Biochemist: How does a nanobody grip a mostly helical surface where greasy side chains lie among acids and bases? Burying the former must not strand the latter without water or a partner.

Structural biologist: That is the problem posed by this DUF86 domain-containing protein from Bacillota. Every structure and outcome here is computed, not measured.

Biochemist: The target sequence is: MSKIEWEVLQEKLAALLQYYKELKTLEGITWEEYSQNYLYKRAVERLIQLMVEVATDINNMLLKSLGKGPTPDYFSSFVELAEAGVIPMDFALEIAPSTGLRNVIVHEYQKLDDRIVYASIKKTLTYYFRYLQLITDYVNSLK

The starting nanobody, numbered sequentially rather than by an antibody scheme, is: EVQLVESGGGLVQAGGSLRLSCVASGIKVSDSKLAWYRQPPGNERDWVATIAARVTEYADSVKGRFTVSRDNAKNTLYLQMNSLEPEDTATYYCWDGWLDIWGQGTLVTVSS

The two are predicted to dock like this:
């Protein structure tokens, strides 16, 4: 991986960590607070979207560095990363469906169930913190 | 609205076959970790099979007899059940692992 590609990768990891921290501040809100405050709804929706998109960028950068082509969709980027040995397959199959939630948020907003998005806050935090750990471990192993 | 709707259950003789369907709306089955569970009468819900990407997994009790699959164009998850036994009698549910949503279930009764 070139020096410039390495720097971009580090910037994306930092961005993902920052989005994680921002979403973490919202972990303790109640359903009543969430459902009555459109600002919480927009923030959670946008943070989930950004976290999934940045992770997909990271996935494709790492796959490119391993001589693999871009993946056809966000879901596949996690699966192919696991096939390449960067993350465990069982973990990839747990986190990859977050891309389905992102797709509903972005493309199917009329069908978006606010209670599903609210319930996803804790799950997103859990899986994306673990993702950050796994990617950091992998990247450190390359040094 | 995100929904999962099962169908295809019914009464079948031991040794017979059934194919269950789970039609999804509001999500794409191609972007999902989906599973079949079953609840035998008077018992807890037991895991049967999971599909995510190209990976399938099965409970030991159904390996070699049941096959999970999906049709992305029809947005439908399937469970093909062969060599049915009376112990397979249950209400069968499909489940989305990320959203934690369930269908309403479809009853399968296997008579001896």
């Amino acid at each position: 991986m070139s020096k410039i590609e390495w720097e971009v990768l580090q910037e994306k990891l930092a961005a993902l960590l920052q989005y994680y921290k921002e979403l973490k501040t919202l972990e303790g809100i109640t359903w009543e607070e969430y459902s009555q405050n459109y600002l919480y709804k927009r923030a959670v929706e946008r943070l989930i979207q950004l976290m999934v998109e940045v992770a997909t960028d990271i996935n494709n950068m790492l796959l490119k560095s391993l001589g693999k082509g871009p993946t056809p969709d966000y879901f596949s980027s996690f699966v192919e990363l696991a096939e390449a040995g960067v993350i465990p397959m069982d973990f990839a199959l747990e986190i990859a469906p977050s891309t389905g939630l992102r797709n509903v948020i972005v493309h199917e907003y009329q069908k978006l169930d606010d209670r599903i998005v609210y319930a996803s806050i804790k799950k997103t935090l859990t899986y994306y913190f673990r993702y950050l750990q796994l990617i950091t471990d992998y990247v450190n192993s390359l040094k | 609205e995100v929904q999962l709707v099962e169908s295809g259950g019914g009464l079948v003789q031991a040794g017979g076959s059934l194919r269950l369907s789970c039609v999804a709306s509001g999500i794409k089955v191609s972007d999902s970790k989906l599973a079949w569970y079953r609840q035998p009468p008077g018992n807890e819900r037991d895991w049967v099979a999971t599909i995510a990407a190209r990976v399938t997994e099965y409970a030991d009790s159904v390996k070699g007899r049941f096959t999970v699959s999906r049709d992305n164009a029809k947005n439908t998850l399937y469970l093909q059940m062969n060599s049915l036994e009376p112990e397979d009698t249950a209400t069968y549910y499909c489940w989305d692992g990320w959203l934690d949503i369930w269908g309403q279930g479809t009853l399968v009764t296997v008579s001896s």

The binder's K33, in CDR1, forms a salt bridge with target E94. Is K33→P likely to reinforce the interaction?

Structural biologist: No, it is predicted to undermine it severely, leaving no reliable pose. Proline cannot pair with the acid, and may also distort the loop.

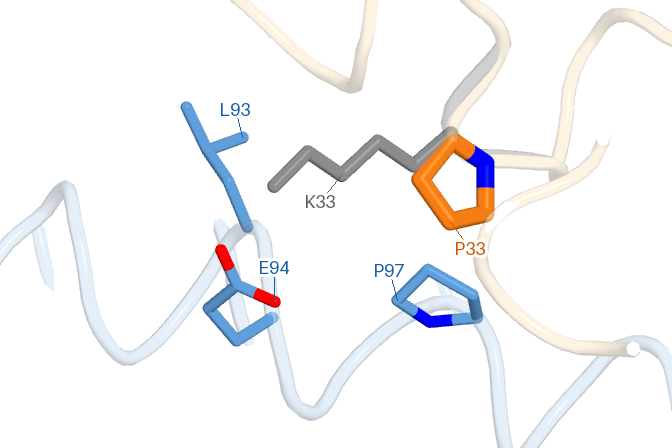
K33→P overlaid on the earlier pose near L93, E94 and P97, with the old side chain gray, the new orange and target residues blue. The close-ups each come from a single predicted structure, whose polar contacts are dashed; a bond that most other predictions lack is treated as absent in the text.

Biochemist: In CDR2, R54 pairs with target E83. In CDR3, W98 lies against target P97, S98, L101, K123, T124 and Y127, with a backbone hydrogen bond to K123. Is R54→S + W98→Q an improvement or a regression?

Structural biologist: A large predicted regression, with no dependable placement. Losing the broad indole ring is my main suspect, but the swaps come together.

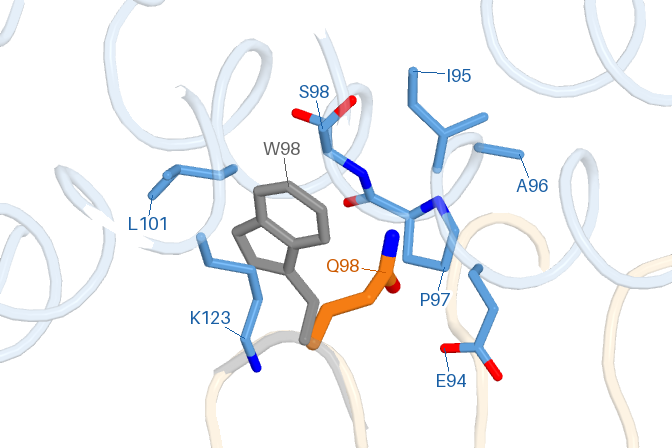
W98→Q overlaid on the earlier pose near target P97, S98, L101 and K123.

Biochemist: A52, in CDR2, rests on target L93. How would A52→M fare?

Structural biologist: Likely far worse than the reference, still our starting design. No convincing complex emerges, perhaps because methionine is too long for this spot.

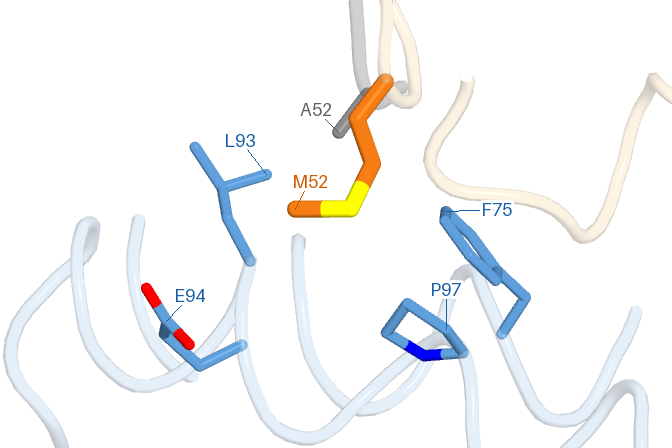
A52→M beside target F75, L93, E94 and P97.

Biochemist: D31, in CDR1, touches target G100 and hydrogen-bonds to N103, while K33 pairs with E94. Does D31→T + K33→W raise binding, lower it or leave it unchanged?

Structural biologist: Predicted binding drops sharply, and the pose is uncertain. Tryptophan cannot replace the salt bridge, though threonine may share the blame.

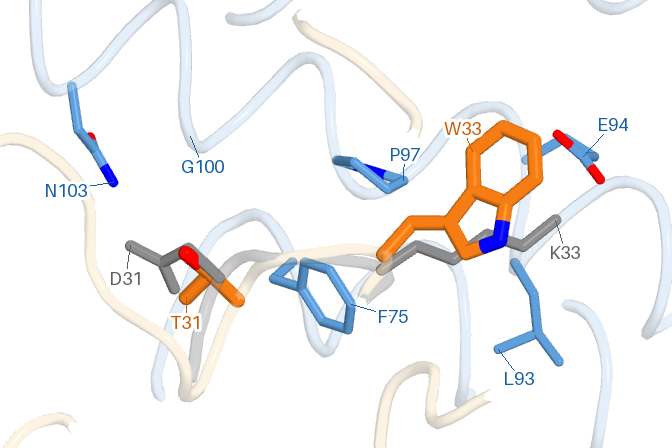
D31→T + K33→W overlaid on the earlier pose near target E94, G100 and N103.

Biochemist: Is R54→K, at the salt bridge to target E83, harmful or helpful?

Structural biologist: Neither; it is predicted to be roughly neutral, and the reference stays. Lysine holds no lasting contact with the target, so that bridge seems dispensable.

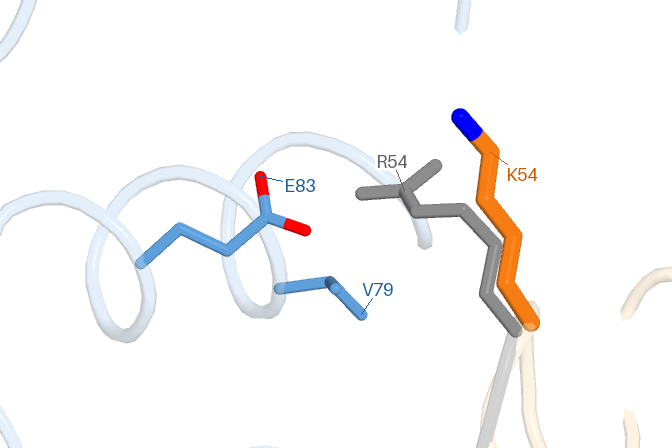
R54→K beside target V79 and E83.

Biochemist: I27, in CDR1, grazes target V104, and A52 meets L93. Would I27→L + A52→M strengthen the interaction?

Structural biologist: No, it would likely weaken it. Leucine still only grazes V104, while methionine reaches both L93 and P97. Given methionine's showing alone, that extra reach may amount to crowding.

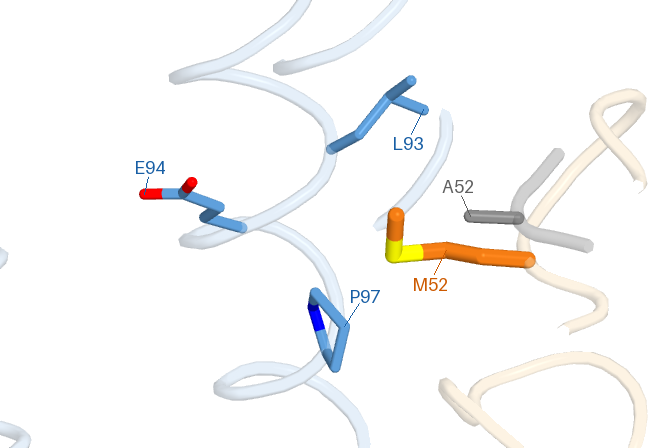
A52→M in the double variant, beside target L93, E94 and P97.

Biochemist: L99, in CDR3, leans on target I116. Is L99→Q a step forward or back?

Structural biologist: A step back, in the prediction. Glutamine still meets I116, but the binder's W98 loses touch with L101 and T124. A polar amide probably suits this greasy patch poorly and unsettles its neighbor.

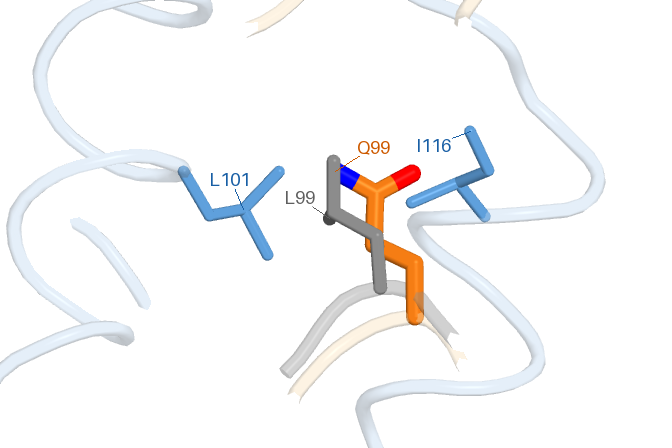
L99→Q beside target L101 and I116.

Biochemist: S30, in CDR1, brushes target F75, and A52 sits on L93. How would S30→V + A52→M compare with the reference?

Structural biologist: Likely much worse, without a trustworthy pose. Methionine alone does the same, so we learn little about the valine.

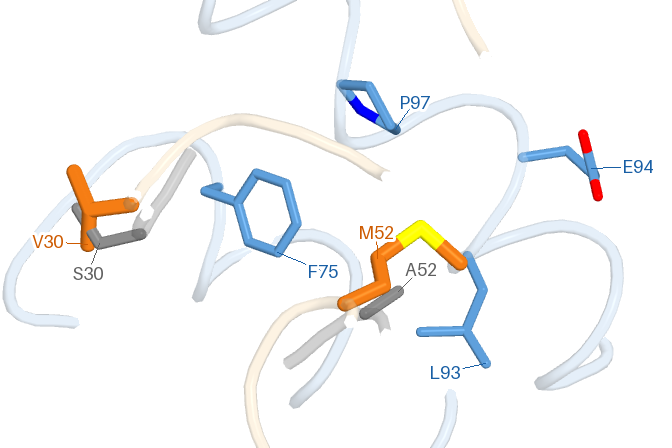
S30→V + A52→M near target F75, L93, E94 and P97.

Biochemist: S32, also in CDR1, only skims target F75. How would you classify the effect of S32→D?

Structural biologist: Decreased binding, as modelled. Aspartate skims F75 and P97. The binder's K28 gains a salt bridge to E108 and its W98 reaches S120, but W98 loses L101 and T124, and its A53 loses V79. A charge beside nonpolar residues may shift the whole fit.

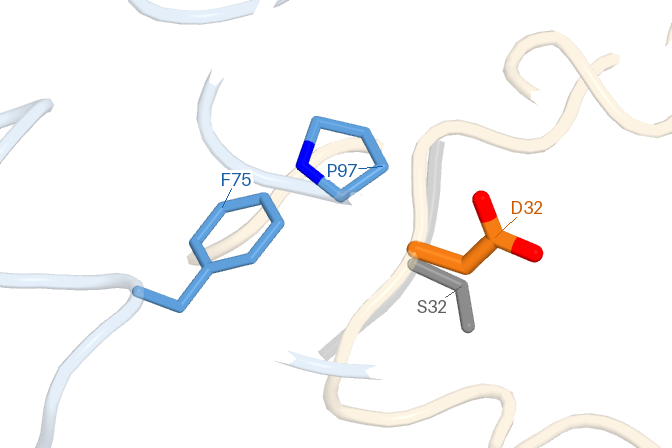
S32→D beside target F75 and P97.

Biochemist: Take K33, the partner of target E94, and W98, spread from P97 to Y127. Does K33→E + W98→Y help or harm?

Structural biologist: It is predicted to do great harm, with no settled pose. Glutamate would face another acid and tyrosine covers less than tryptophan; either could be responsible.

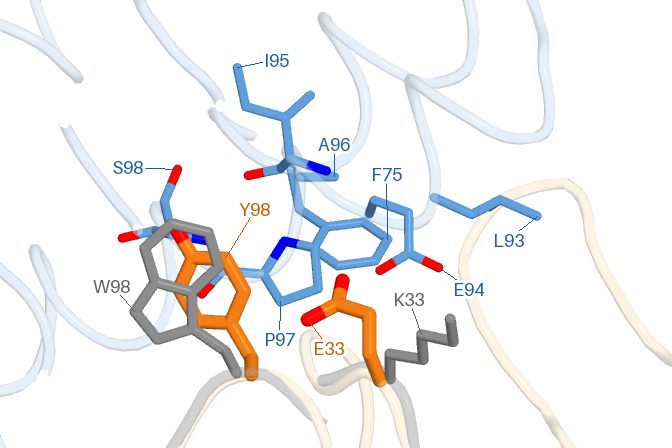
K33→E + W98→Y overlaid on the earlier pose near target E94, P97 and S98.

Biochemist: G97, in CDR3, hydrogen-bonds through its backbone to target K123. Is G97→Q likely to reinforce binding?

Structural biologist: Yes, likely reinforced, and this variant becomes the reference. The same backbone bond remains, so contacts don't explain the gain. Replacing flexible glycine might steady the loop.

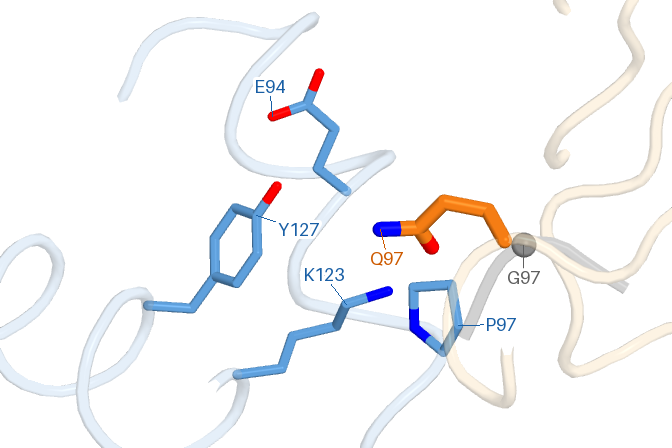
G97→Q near target E94, P97, K123 and Y127.

Biochemist: S32 now brushes target F75 and P97, and L99 rests on I116. Improvement or regression for S32→G + L99→K?

Structural biologist: A steep predicted regression, with no credible pose. Lysine brings charge to a greasy patch and glycine may loosen CDR1, but I cannot separate their effects.

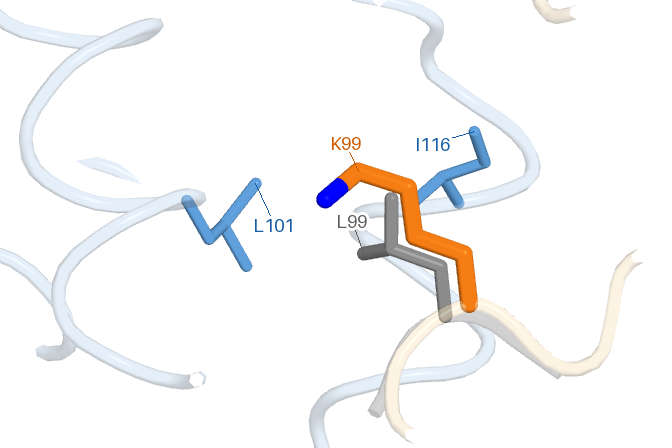
L99→K beside target L101 and I116.

Biochemist: Q97 has that backbone bond to target K123. How would the binder do with Q97→K?

Structural biologist: Likely better than the reference, which it replaces. Lysine gives up the bond but lies against E94 and forms a salt bridge with it, and the binder's K33 now nestles against E94 too. Added charge complementarity probably explains the gain.

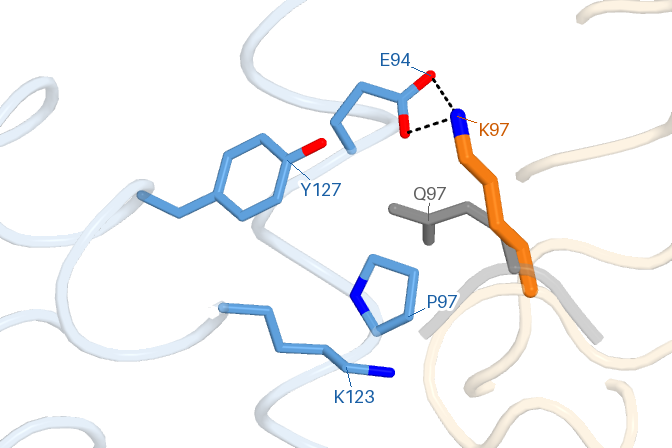
Q97→K near target E94, P97, K123 and Y127.

Biochemist: D31 contacts target G100 and N103 and sits near the like-charged D73; A52 touches L93. Does binding rise, fall or hold with D31→M + A52→V?

Structural biologist: It is predicted to rise, and both swaps enter the reference. Methionine trades the hydrogen bond for packing against F75, T99, G100 and N103, and valine keeps L93. The binder's A53 exchanges V79 for F75, while its framework V2 gains packing and a backbone hydrogen bond with K111. Relieved repulsion and snugger packing are plausible reasons, though neither swap is isolated.

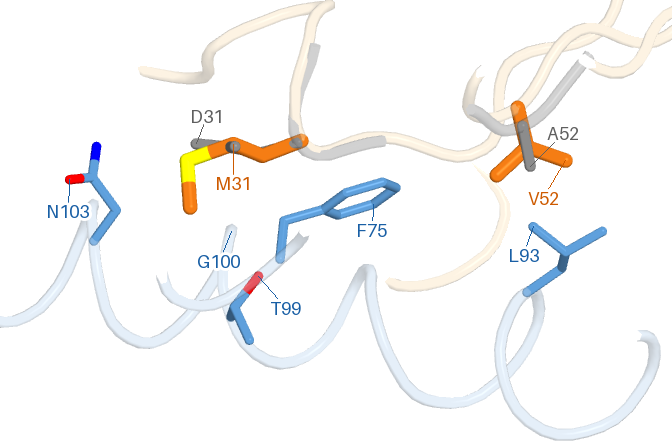
D31→M + A52→V near target F75, L93, T99, G100 and N103.

Biochemist: W98 still spans the target from P97 and L101 to Y127. Is W98→D helpful or harmful?

Structural biologist: Very harmful, by prediction, with no well-defined complex. A small acid presumably cannot cover that surface and is costly to bury.

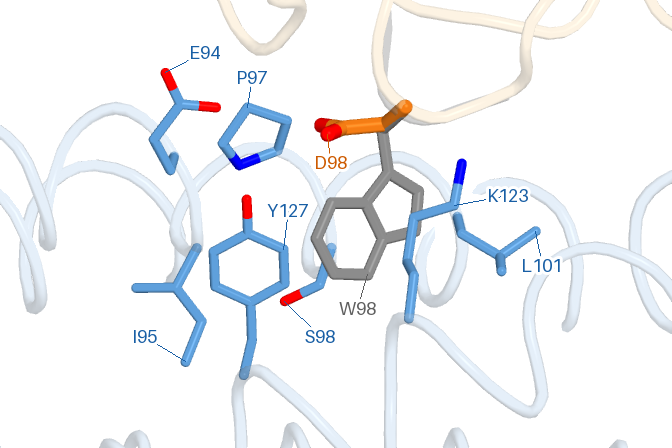
W98→D near target P97, S98, L101, K123 and Y127.

Biochemist: S32 still makes only glancing contact with target F75 and P97. Would S32→V strengthen the interaction?

Structural biologist: No, it would likely weaken it greatly. Valine's own contacts are just as faint, but the binder's V2 leaves K111 and I116 for V104. The local contacts offer no explanation; branching may disturb the loop and tilt the binder.

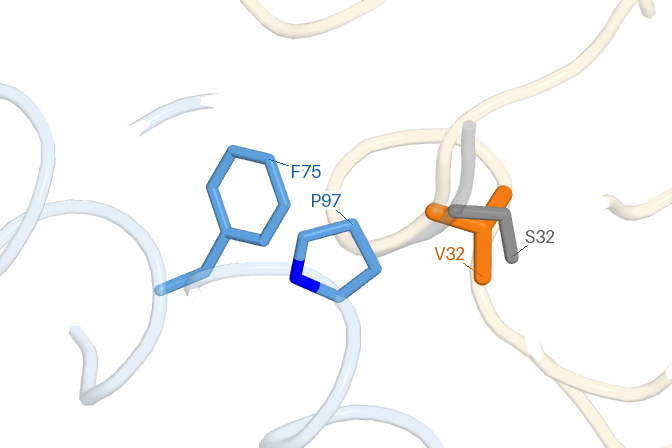
S32→V beside target F75 and P97.

Biochemist: K33 and K97 both pair with target E94, and K33 also presses against it. Is K33→R + K97→R an advance or a setback?

Structural biologist: A major predicted setback. Both arginines bridge to E94, and R97 regains the backbone bond to K123, but position 33 no longer packs against E94, nor binder V2 against K111. Charge alone seems insufficient; the bulkier groups may fit poorly together.

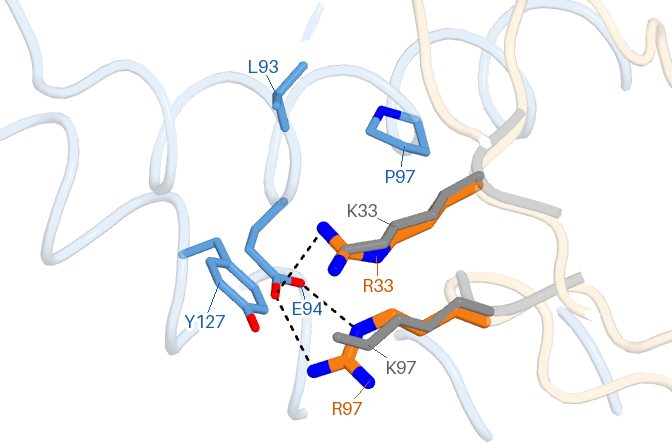
K33→R + K97→R near target L93, E94, P97 and Y127.

Biochemist: Which design is best overall?

Structural biologist: The one carrying D31→M + A52→V + G97→K, predicted to bind far better than the start, with a confidently modelled interface.

Its sequence is: EVQLVESGGGLVQAGGSLRLSCVASGIKVSMSKLAWYRQPPGNERDWVATIVARVTEYADSVKGRFTVSRDNAKNTLYLQMNSLEPEDTATYYCWDKWLDIWGQGTLVTVSS

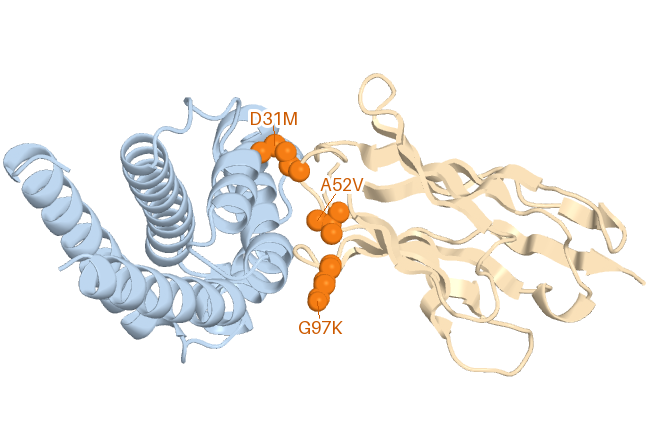
The final complex, with the target pale blue, the binder pale orange and side chains that differ from the start as orange spheres.

Biochemist: So what does this target want from a binder?

Structural biologist: The predictions favor tryptophan at binder position 98, covering the target around P97, L101 and Y127, and leucine at 99 against L101 and I116. They favor lysines at 33 and 97 to meet target E94. Methionine at 31, by F75 and G100, and valine at 52, on L93, are favored as a pair. The binder's V2, A53, V55 and I101 add packing, while its bridge from R54 to E83 looks optional.

They disfavor shrinking W98, polar side chains at 99, methionine at 52, and removing the charge at 33 or turning both lysines into arginines. Serine is best kept at 32: it scarcely touches the target, yet every variant replacing it is predicted to bind worse.